Engineer: The target is a morphology and auto-aggregation control protein from Kurthia: MTFEQLRYIVAIEKFGTLKDASEELHVTLSALSQGLNKVETELGITLFQRNRRGSTITKEGRIIVAQAKKILYALDDLYESADVMQNKLTGVLKVASIPGPFFQLFTTAQQLKNIYPEINIQIREQNSQTMLEELQSEKVDLALVVYNNEDLAKYPDLAFTKIKDCEMLVVAHKDSPVIQGGSAMTEELGEQPVILFDDKIVIGTMNEIKRVFGRNDIVISVNNPHIVQQYVEENKAYTVGLDLTFDHSQRFMQDMESVKIDFLTEIPTTHSFGIVTKSSRHETQLMKEFAYRLKKDFQEQIPELVNLT

The starting design is a 75-residue minibinder: SPPRSIWIAGRDIDGRPRYHIIFARGEDPPRSVDLEGTPDEVAAEAQRVFGLTPDDTEAVRDAVELLARRLRARQ

Predicted complex (target, then binder):
């Protein structure tokens, strides 16, 4: 059995037909079919049942292909270990994050790029529920998300590494009627315009506020956190969000007032901010280095955005 | 003039504050520097490295002073 043959069976599982797998691997269909037959003969196990629509993996095939992936990842680790010993590391890391921690992400990426000039780190903003789905589909390698115990149960195939606990806040301009004397004005929460970042945890909290305190006639939900900040800063609406979302903008917060949402009893009060990866996916050395440094930066750094005019 | 931004991250290294400063202007690639010293010393060096206006330099000084106090409060 060869590493090439292990690549064949992994590709057949991934692409669904021998033809598509052979095209992806740049080998003939005949070579791929012979390689598959040799693996099945050596193991005494049928891995794929062929039909008119393609190749269907057997129960035994799922187990064998999972082991084949582990072997190929160990080979990759061997090459990566040799590269690290020569102060070389390459590859692409796709990172997604909720709004807020961009500075820490940029700093970590920059530090790692300085050490390993040939790496490529791609970072974008996204909401938590979309990122969890993108991790499952492997569209992103690593995500910074806010989550709760329900998310842990819903996504058992994701690995969550907590960085810190988070508090949900009502945030408004200092002149807004929704906050007076360090307290939320309950009737005003139900009557004043609200603008929200489109994230399930934020929207879920707002739904509970509406249930308890009344119904807002103006509710704006956007995918751009800068629009949220602009409306709140201009005293056009209040928002609901996590403390970490605002901690990079000390100037913004000095003109704002906030109240912890500990006055609602029907929603989760515990939220976690952390690094999330897919458990079954092989963790490359680049992923390990990035995650380690990122967590360290969050623990050791205090960020400040300087207001420039 | 193009939009500008400065981010400063402060951390304690062996009992001394260190500041990582990132400056971005318009669509230019961000530039960064690591600095140590008093708020005045850090602001002066940032001004020299990034070519900051007097107002931007004062804002950096004030931010560094704030970060220094927050780092001490962590101890």
């Amino acid at each position: 059995m060869t590493f090439e043959q292990l690549r064949y069976i992994v590709a057949i599982e991934k692409f669904g037909t021998l033809k598509d797998a052979s095209e992806e691997l740049h080998v003939t269909l005949s070579a791929l079919s012979q390689g598959l037959n040799k693996v099945e003969t050596e193991l005494g196990i049928t891995l794929f049942q062929r039909n008119r629509r393609g190749s269907t993996i057997t129960k035994e095939g799922r187990i064998i292909v999972a082991q084949a992936k582990k072997i190929l990842y160990a080979l990759d680790d061997l090459y990566e270990s040799a590269d690290v010993m020569q102060n070389k590391l390459t590859g692409v890391l796709k990172v997604a994050s909720i709004p807020g921690p961009f500075f820490q992400l940029f700093t970590t990426a920059q530090q790692l790029k300085n050490i390993y000039p040939e790496i490529n780190i791609q970072i974008r903003e996204q909401n938590s529920q979309t990122m969890l789905e993108e991790l499952q589909s492997e569209k992103v390698d690593l995500a910074l998300v806010v989550y709760n115990n329900e998310d842990l149960a819903k996504y058992p195939d994701l690995a969550f590494t907590k960085i810190k606990d988070c508090e949900m806040l009502v945030v408004a301009h200092k002149d807004s009627p929704v906050i007076q004397g360090g307290s939320a004005m309950t009737e005003e929460l139900g009557e004043q315009p609200v603008i929200l970042f489109d994230d399930k945890i934020v929207i879920g909290t707002m739904n509970e506020i509406k249930r308890v305190f009344g119904r807002n006639d103006i509710v704006i939900s956007v995918n751009n956190p800068h629009i949220v900040q602009q409306y709140v800063e201009e005293n056009k609406a209040y928002t609901v969000g996590l403390d970490l979302t605002f901690d990079h903008s000390q100037r913004f917060m000095q003109d704002m007032e906030s109240v912890k949402i500990d006055f609602l009893t029907e929603i989760p009060t515990t939220h976690s901010f952390g690094i999330v990866t897919k458990s079954s996916r092989h963790e490359t050395q680049l992923m390990k280095e990035f995650a380690y440094r990122l967590k360290k930066d969050f623990q050791e750094q205090i960020p400040e955005l300087v207001n420039l005019t | 003039s193009p939009p500008r931004s400065i981010w400063i991250a402060g951390r304690d290294i062996d009992g001394r504050p260190r500041y990582h400063i990132i400056f971005a202007r318009g669509e230019d690639p961000p530039r960064s520097v690591d600095l140590e010293g008093t708020p005045d010393e850090v602001a002066a060096e940032a001004q020299r490295v990034f070519g900051l206006t007097p107002d931007d330099t004062e804002a950096v000084r004030d931010a560094v002073e704030l970060l220094a106090r927050r780092l001490r409060a962590r101890q």

How does it sit?

Analyst: The structures and binding outcomes here are all computed, not measured. The binder's first strand pairs with the target's C-terminal strand, with I6, I8 and G10 making backbone hydrogen bonds to target V306, E304 and I302. Binder W7, H20, I22 and P30 cover a target helix bearing F103, F106 and T107, while R11 forms salt bridges with target D297 and E300. From the binder's second helix, L67, R70, L71 and R74 gather around target I302.

Engineer: With that as the reference, what does L66→I do in the second helix?

Analyst: It ranks about the same, so the reference stays. Leucine only grazes target E304, whereas isoleucine rests against target R251. Trading one hydrophobic shape for another shifts the contact without a predicted benefit.

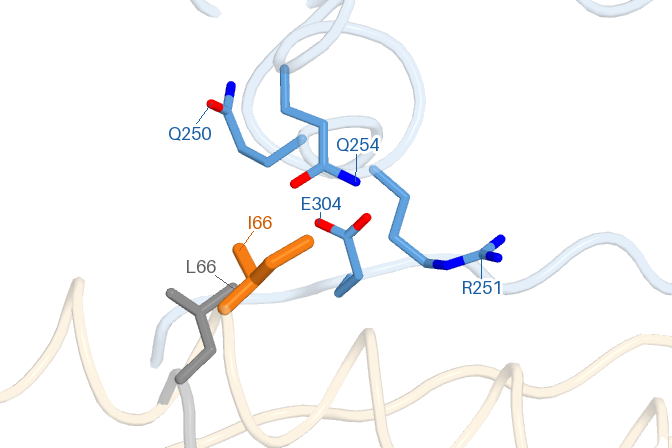
L66→I near target Q250, R251, Q254 and E304, with the old side chain gray, the new one orange and target residues blue. Here and below, any dashes link polar atoms that lie close in one sampled model; the description keeps to bonds found in a majority of the models.

Engineer: And S5→T, in the first strand?

Analyst: That is a predicted gain and becomes the reference. Serine hardly reaches target L308, but threonine lies against target F103 and L305. Its extra methyl group probably suits that hydrophobic patch, and its branched shape generally favors strands.

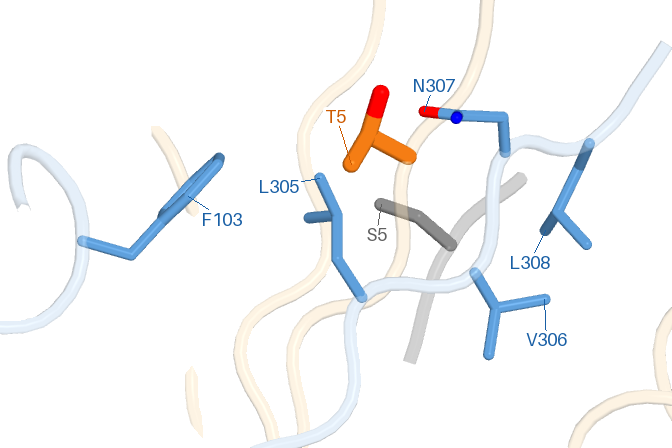
S5→T beside target F103 and L305 through L308.

Engineer: What about A24→R, in the second strand?

Analyst: The variant ranks far lower and is dropped. Alanine has no consistent target contact, and the arginine variant cannot be placed reliably, so the contacts don't explain the loss.

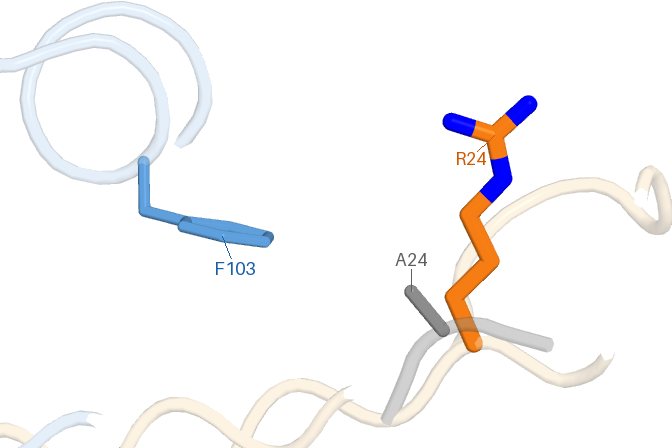
A24→R near target F103, overlaid on the reference pose.

Engineer: How do P3→F, G10→A and P54→A fare together?

Analyst: They give a large predicted gain, and all enter the reference. In the binder's opening loop, F3 reaches target T309, where proline had no lasting contact. A10 keeps the backbone bond to target I302, and position 54 in the second helix stays off the interface. The aromatic ring may add buried surface and the alanines may steady the fold, but no swap can be credited separately.

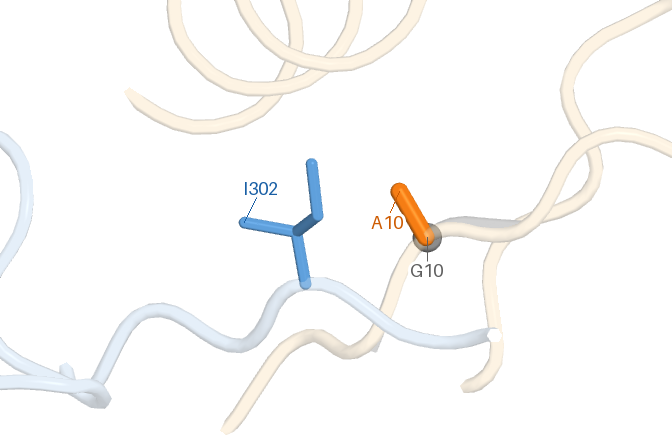
G10→A beside target I302.

Engineer: Suppose the second strand takes H20→T, I22→L and F23→Y.

Analyst: This is expected to be a much weaker binder, so the reference holds. There, H20 meets target T107, I22 covers target F103 and F106, and F23 has no regular target partner. The variant's pose is too uncertain to show which change hurts.

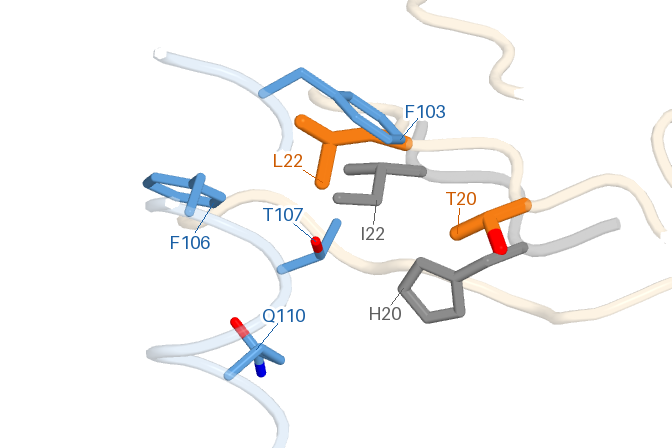
I22→L and H20→T with target F103, F106, T107 and Q110.

Engineer: What happens with W7→T, H20→T and L66→R?

Analyst: It ranks much lower and is set aside. The reference's W7 spans target F103, Q104, P303 and L305, while threonine retains only F103. T20 leaves target T107 and merely brushes Q111. R66 keeps target R251, loses Q250 and adds a salt bridge to E304.

Elsewhere, binder I8 and I22 pick up target V306 and T107 respectively, but T5 loses its packing and R4 its backbone bond to target L308. Removing the broad tryptophan ring plausibly loosens this region, though that swap isn't isolated.

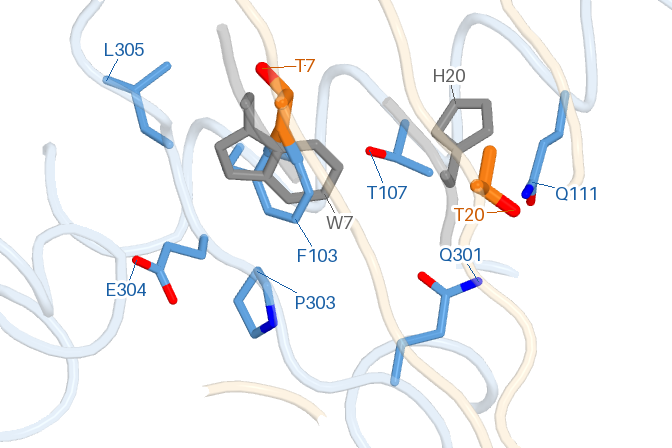
W7→T and H20→T among target F103, T107, Q111, P303 and L305.

Engineer: And T5→I, P30→G and D56→M?

Analyst: A large predicted loss leaves the reference unchanged. Its T5 touches target F103 and L305, loop residue P30 meets target F106, and helical D56 meets target L308. No dependable pose emerges for the variant. Glycine might cost both packing and loop rigidity, but either companion swap could matter too.

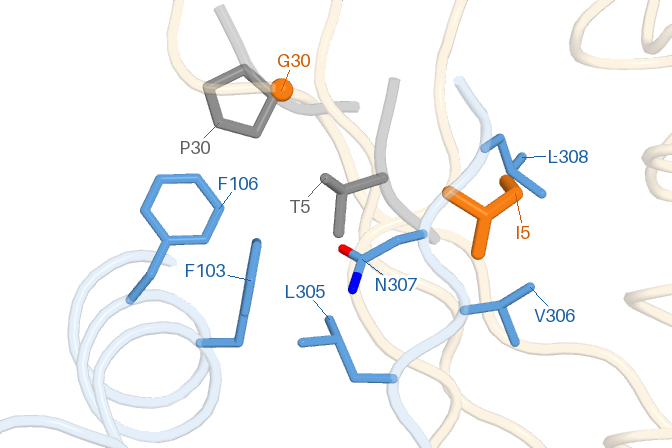
T5→I and P30→G on the reference pose, near target F103, F106 and L305.

Engineer: How about W7→Y, A9→I and A10→M, along the first strand?

Analyst: That ranks far lower and isn't kept. Beyond W7's broad contact, the reference has A9 against target Q301 and A10 bonded to target I302. Bulkier replacements for the alanines could hinder strand pairing, although there is no trustworthy pose to confirm it.

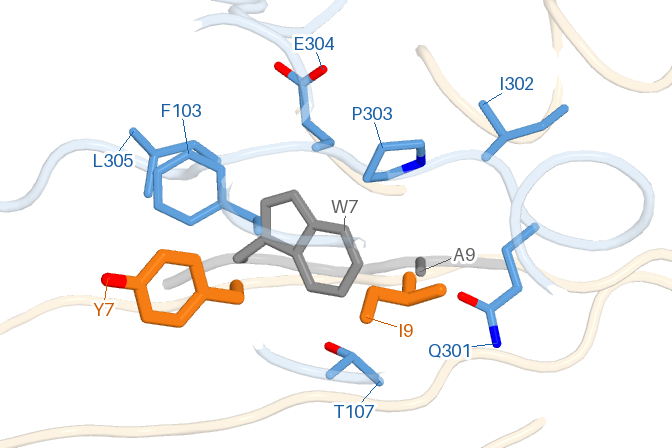
W7→Y and A9→I beside target F103, T107 and Q301 through L305.

Engineer: What comes of A24→T, L66→I and L71→Y?

Analyst: Much weaker binding is expected, so the reference stands. In it, A24 now touches target F103, L66 meets target Q250 and R251, and L71 meets target I302. The variant's contacts are unresolved. Since L66→I was neutral earlier, suspicion leans toward the other swaps, though the background has changed.

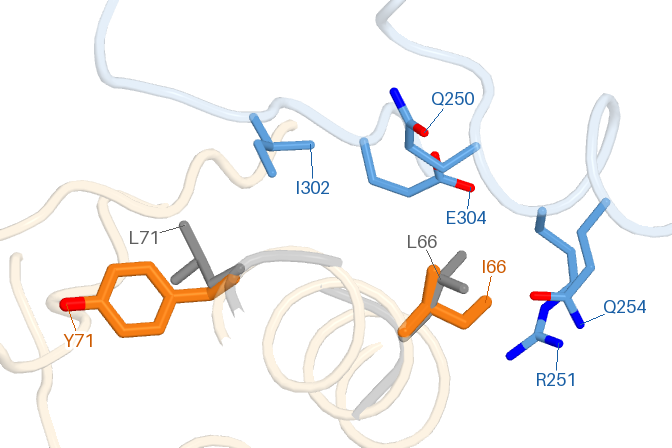
L66→I and L71→Y on the reference pose, with target Q250, R251 and I302.

Engineer: Take I6→Y, I8→L and L67→M.

Analyst: The predicted loss is large, and none carries forward. I6 and I8 pair with target V306 and E304, while L67 lies over target I302 and E304. Backbone bonds don't require isoleucine, but its preference for strands may support them. That remains an inference, as the variant has no reliable placement.

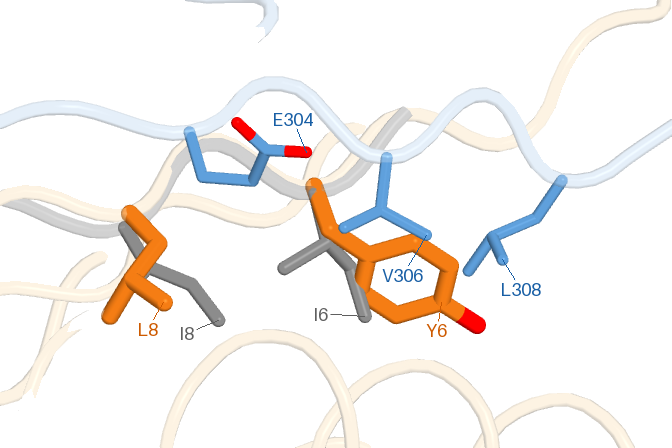
I6→Y and I8→L on the reference pose, beside target E304, V306 and L308.

Engineer: What about I22→L, A24→R and T53→S?

Analyst: This ranks higher and becomes the reference. L22 keeps target F103 and F106, R24 touches F103 as alanine did, and loop position 53 still has no steady contact. The additions lie elsewhere: binder F3 reaches target N224 and H226, and R4's backbone bonds to H226.

Both I22→L and A24→R appeared in much lower-ranking variants, the latter alone. Arginine's effect therefore seems to depend on the surrounding sequence, and the gain can't be assigned to one swap.

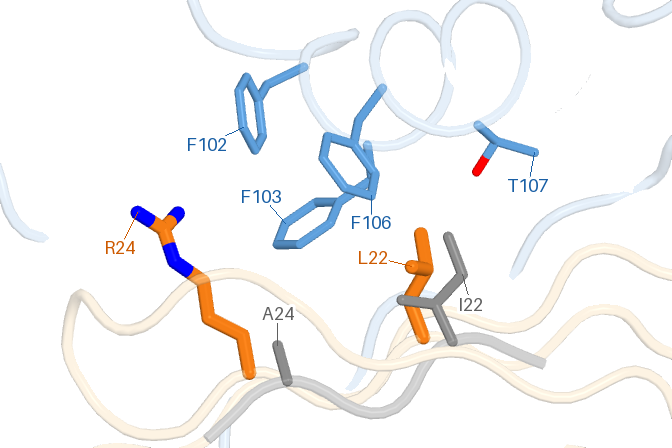
I22→L and A24→R with target F102, F103, F106 and T107.

Engineer: And W7→F, I8→W and R24→F?

Analyst: The variant falls far below the reference, which stays. W7 now touches target T107 as well, I8 pairs with target E304, and R24 leans on target F103. The replacements yield no credible pose, so aromatic character alone appears insufficient; size and shape probably matter.

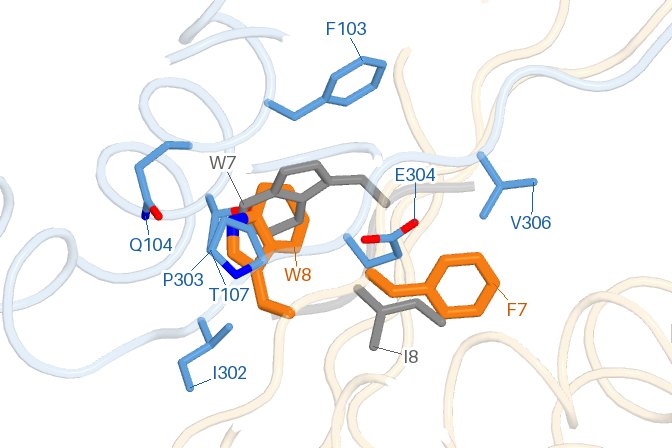
W7→F and I8→W on the reference pose, near target F103, T107, P303 and E304.

Engineer: What does H20→N do by itself?

Analyst: It brings a large predicted loss, so histidine stays. H20 rests on target T107, and asparagine's contacts can't be established. Asparagine offers polar groups but no ring, suggesting that histidine's shape matters for packing or for the binder's fold.

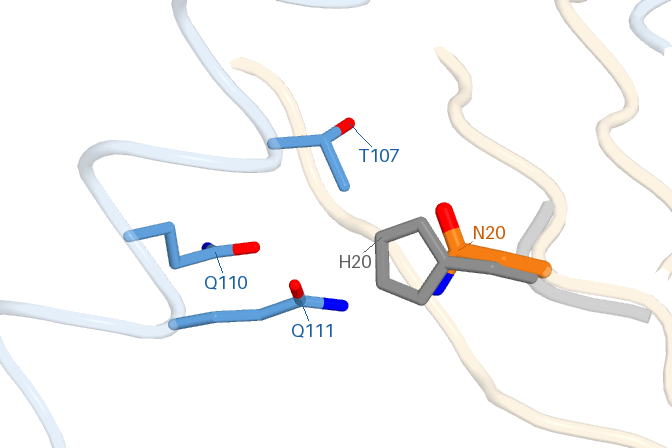
H20→N on the reference pose, by target T107, Q110 and Q111.

Engineer: And R74→T, near the end of the second helix?

Analyst: It is expected to be a far weaker binder and is discarded. Arginine hydrogen-bonds to the backbone of target Q299 and E300 while lying against I302. The variant's placement is uncertain, but threonine is probably too short to do both jobs.

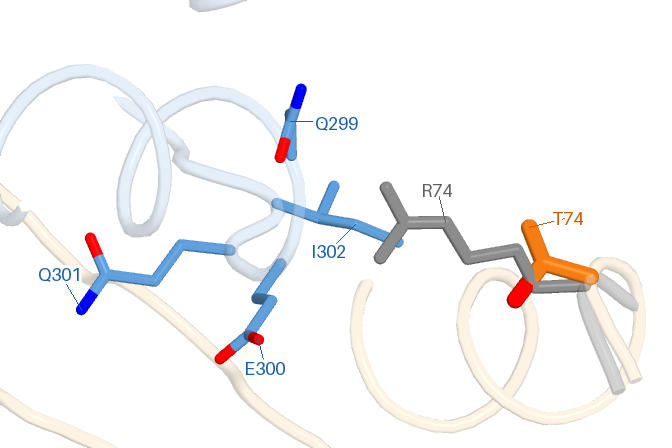
R74→T on the reference pose, beside target Q299 through I302.

Engineer: How do F3→S, W7→V and A10→L compare?

Analyst: They rank far lower, leaving the reference in place. F3 nestles against target N224, H226, I227 and T309, W7 bridges the target's helix and strand, and A10 pairs with target I302. Losing both rings likely removes packing, and leucine may crowd the strand, but no clear pose separates these possibilities.

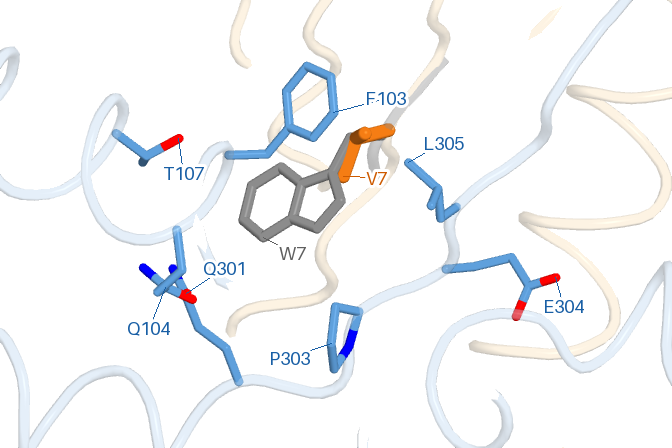
W7→V on the reference pose, among target F103, Q104, T107, P303 and L305.

Engineer: What about F3→P, H20→F and R24→I?

Analyst: That is a large predicted loss and isn't adopted. It replaces F3's ring near target H226, H20 on target T107 and R24 on target F103, and the new contacts can't be read with confidence. Phenylalanine keeps a ring at position 20 without histidine's polarity, but its effect is entangled with the others.

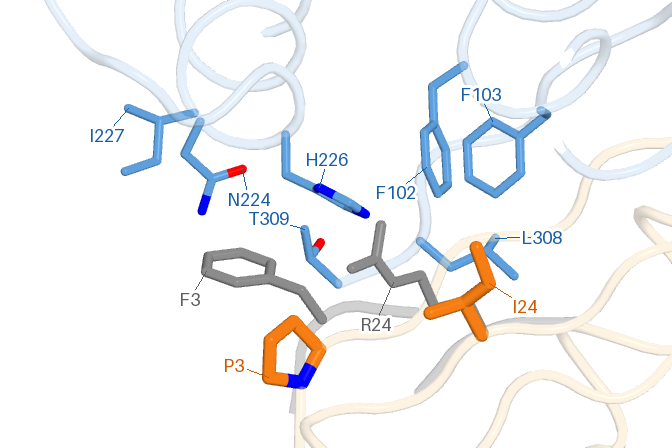
F3→P and R24→I on the reference pose, with target F103, N224, H226, I227 and T309.

Engineer: Which design is best overall?

Analyst: The one carrying P3→F, S5→T, G10→A, I22→L, A24→R, T53→S and P54→A. It ranks far above the start and has a confidently predicted interface: SPFRTIWIAARDIDGRPRYHILFRRGEDPPRSVDLEGTPDEVAAEAQRVFGLSADDTEAVRDAVELLARRLRARQ

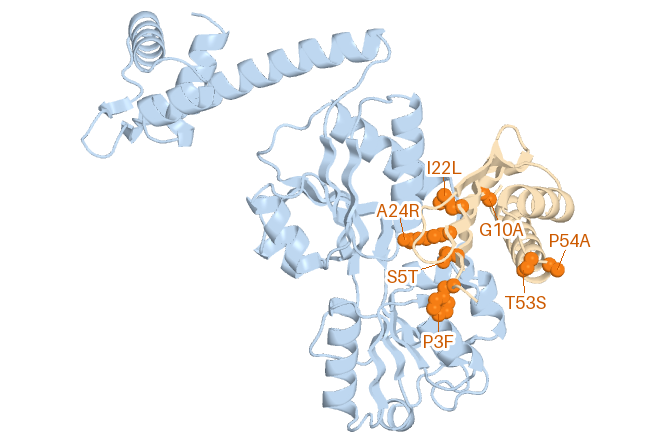
The final complex, with the target pale blue, the binder pale orange and side chains that differ from the start as orange spheres.

Engineer: So what does this target want from a binder?

Analyst: The predictions favor a strand whose positions 4, 6, 8 and 10 pair with target L308, V306, E304 and I302. Around target F103 and F106 they favor nonpolar surface, supplied by threonine at 5, broad tryptophan at 7, an aliphatic residue at 22 and proline at 30. Only the threonine is an isolated gain. An aromatic at 3 extends the modelled interface toward target H226.

The favored design also keeps histidine at 20 against target T107, arginine at 11 by target D297 and E300, leucines at 67 and 71 around target I302, and a long arginine at 74 reaching the target backbone. The predictions argue most directly against shortening H20 or R74. Replacing W7 or adding bulk along the pairing strand also looks risky, though that evidence comes from combined swaps.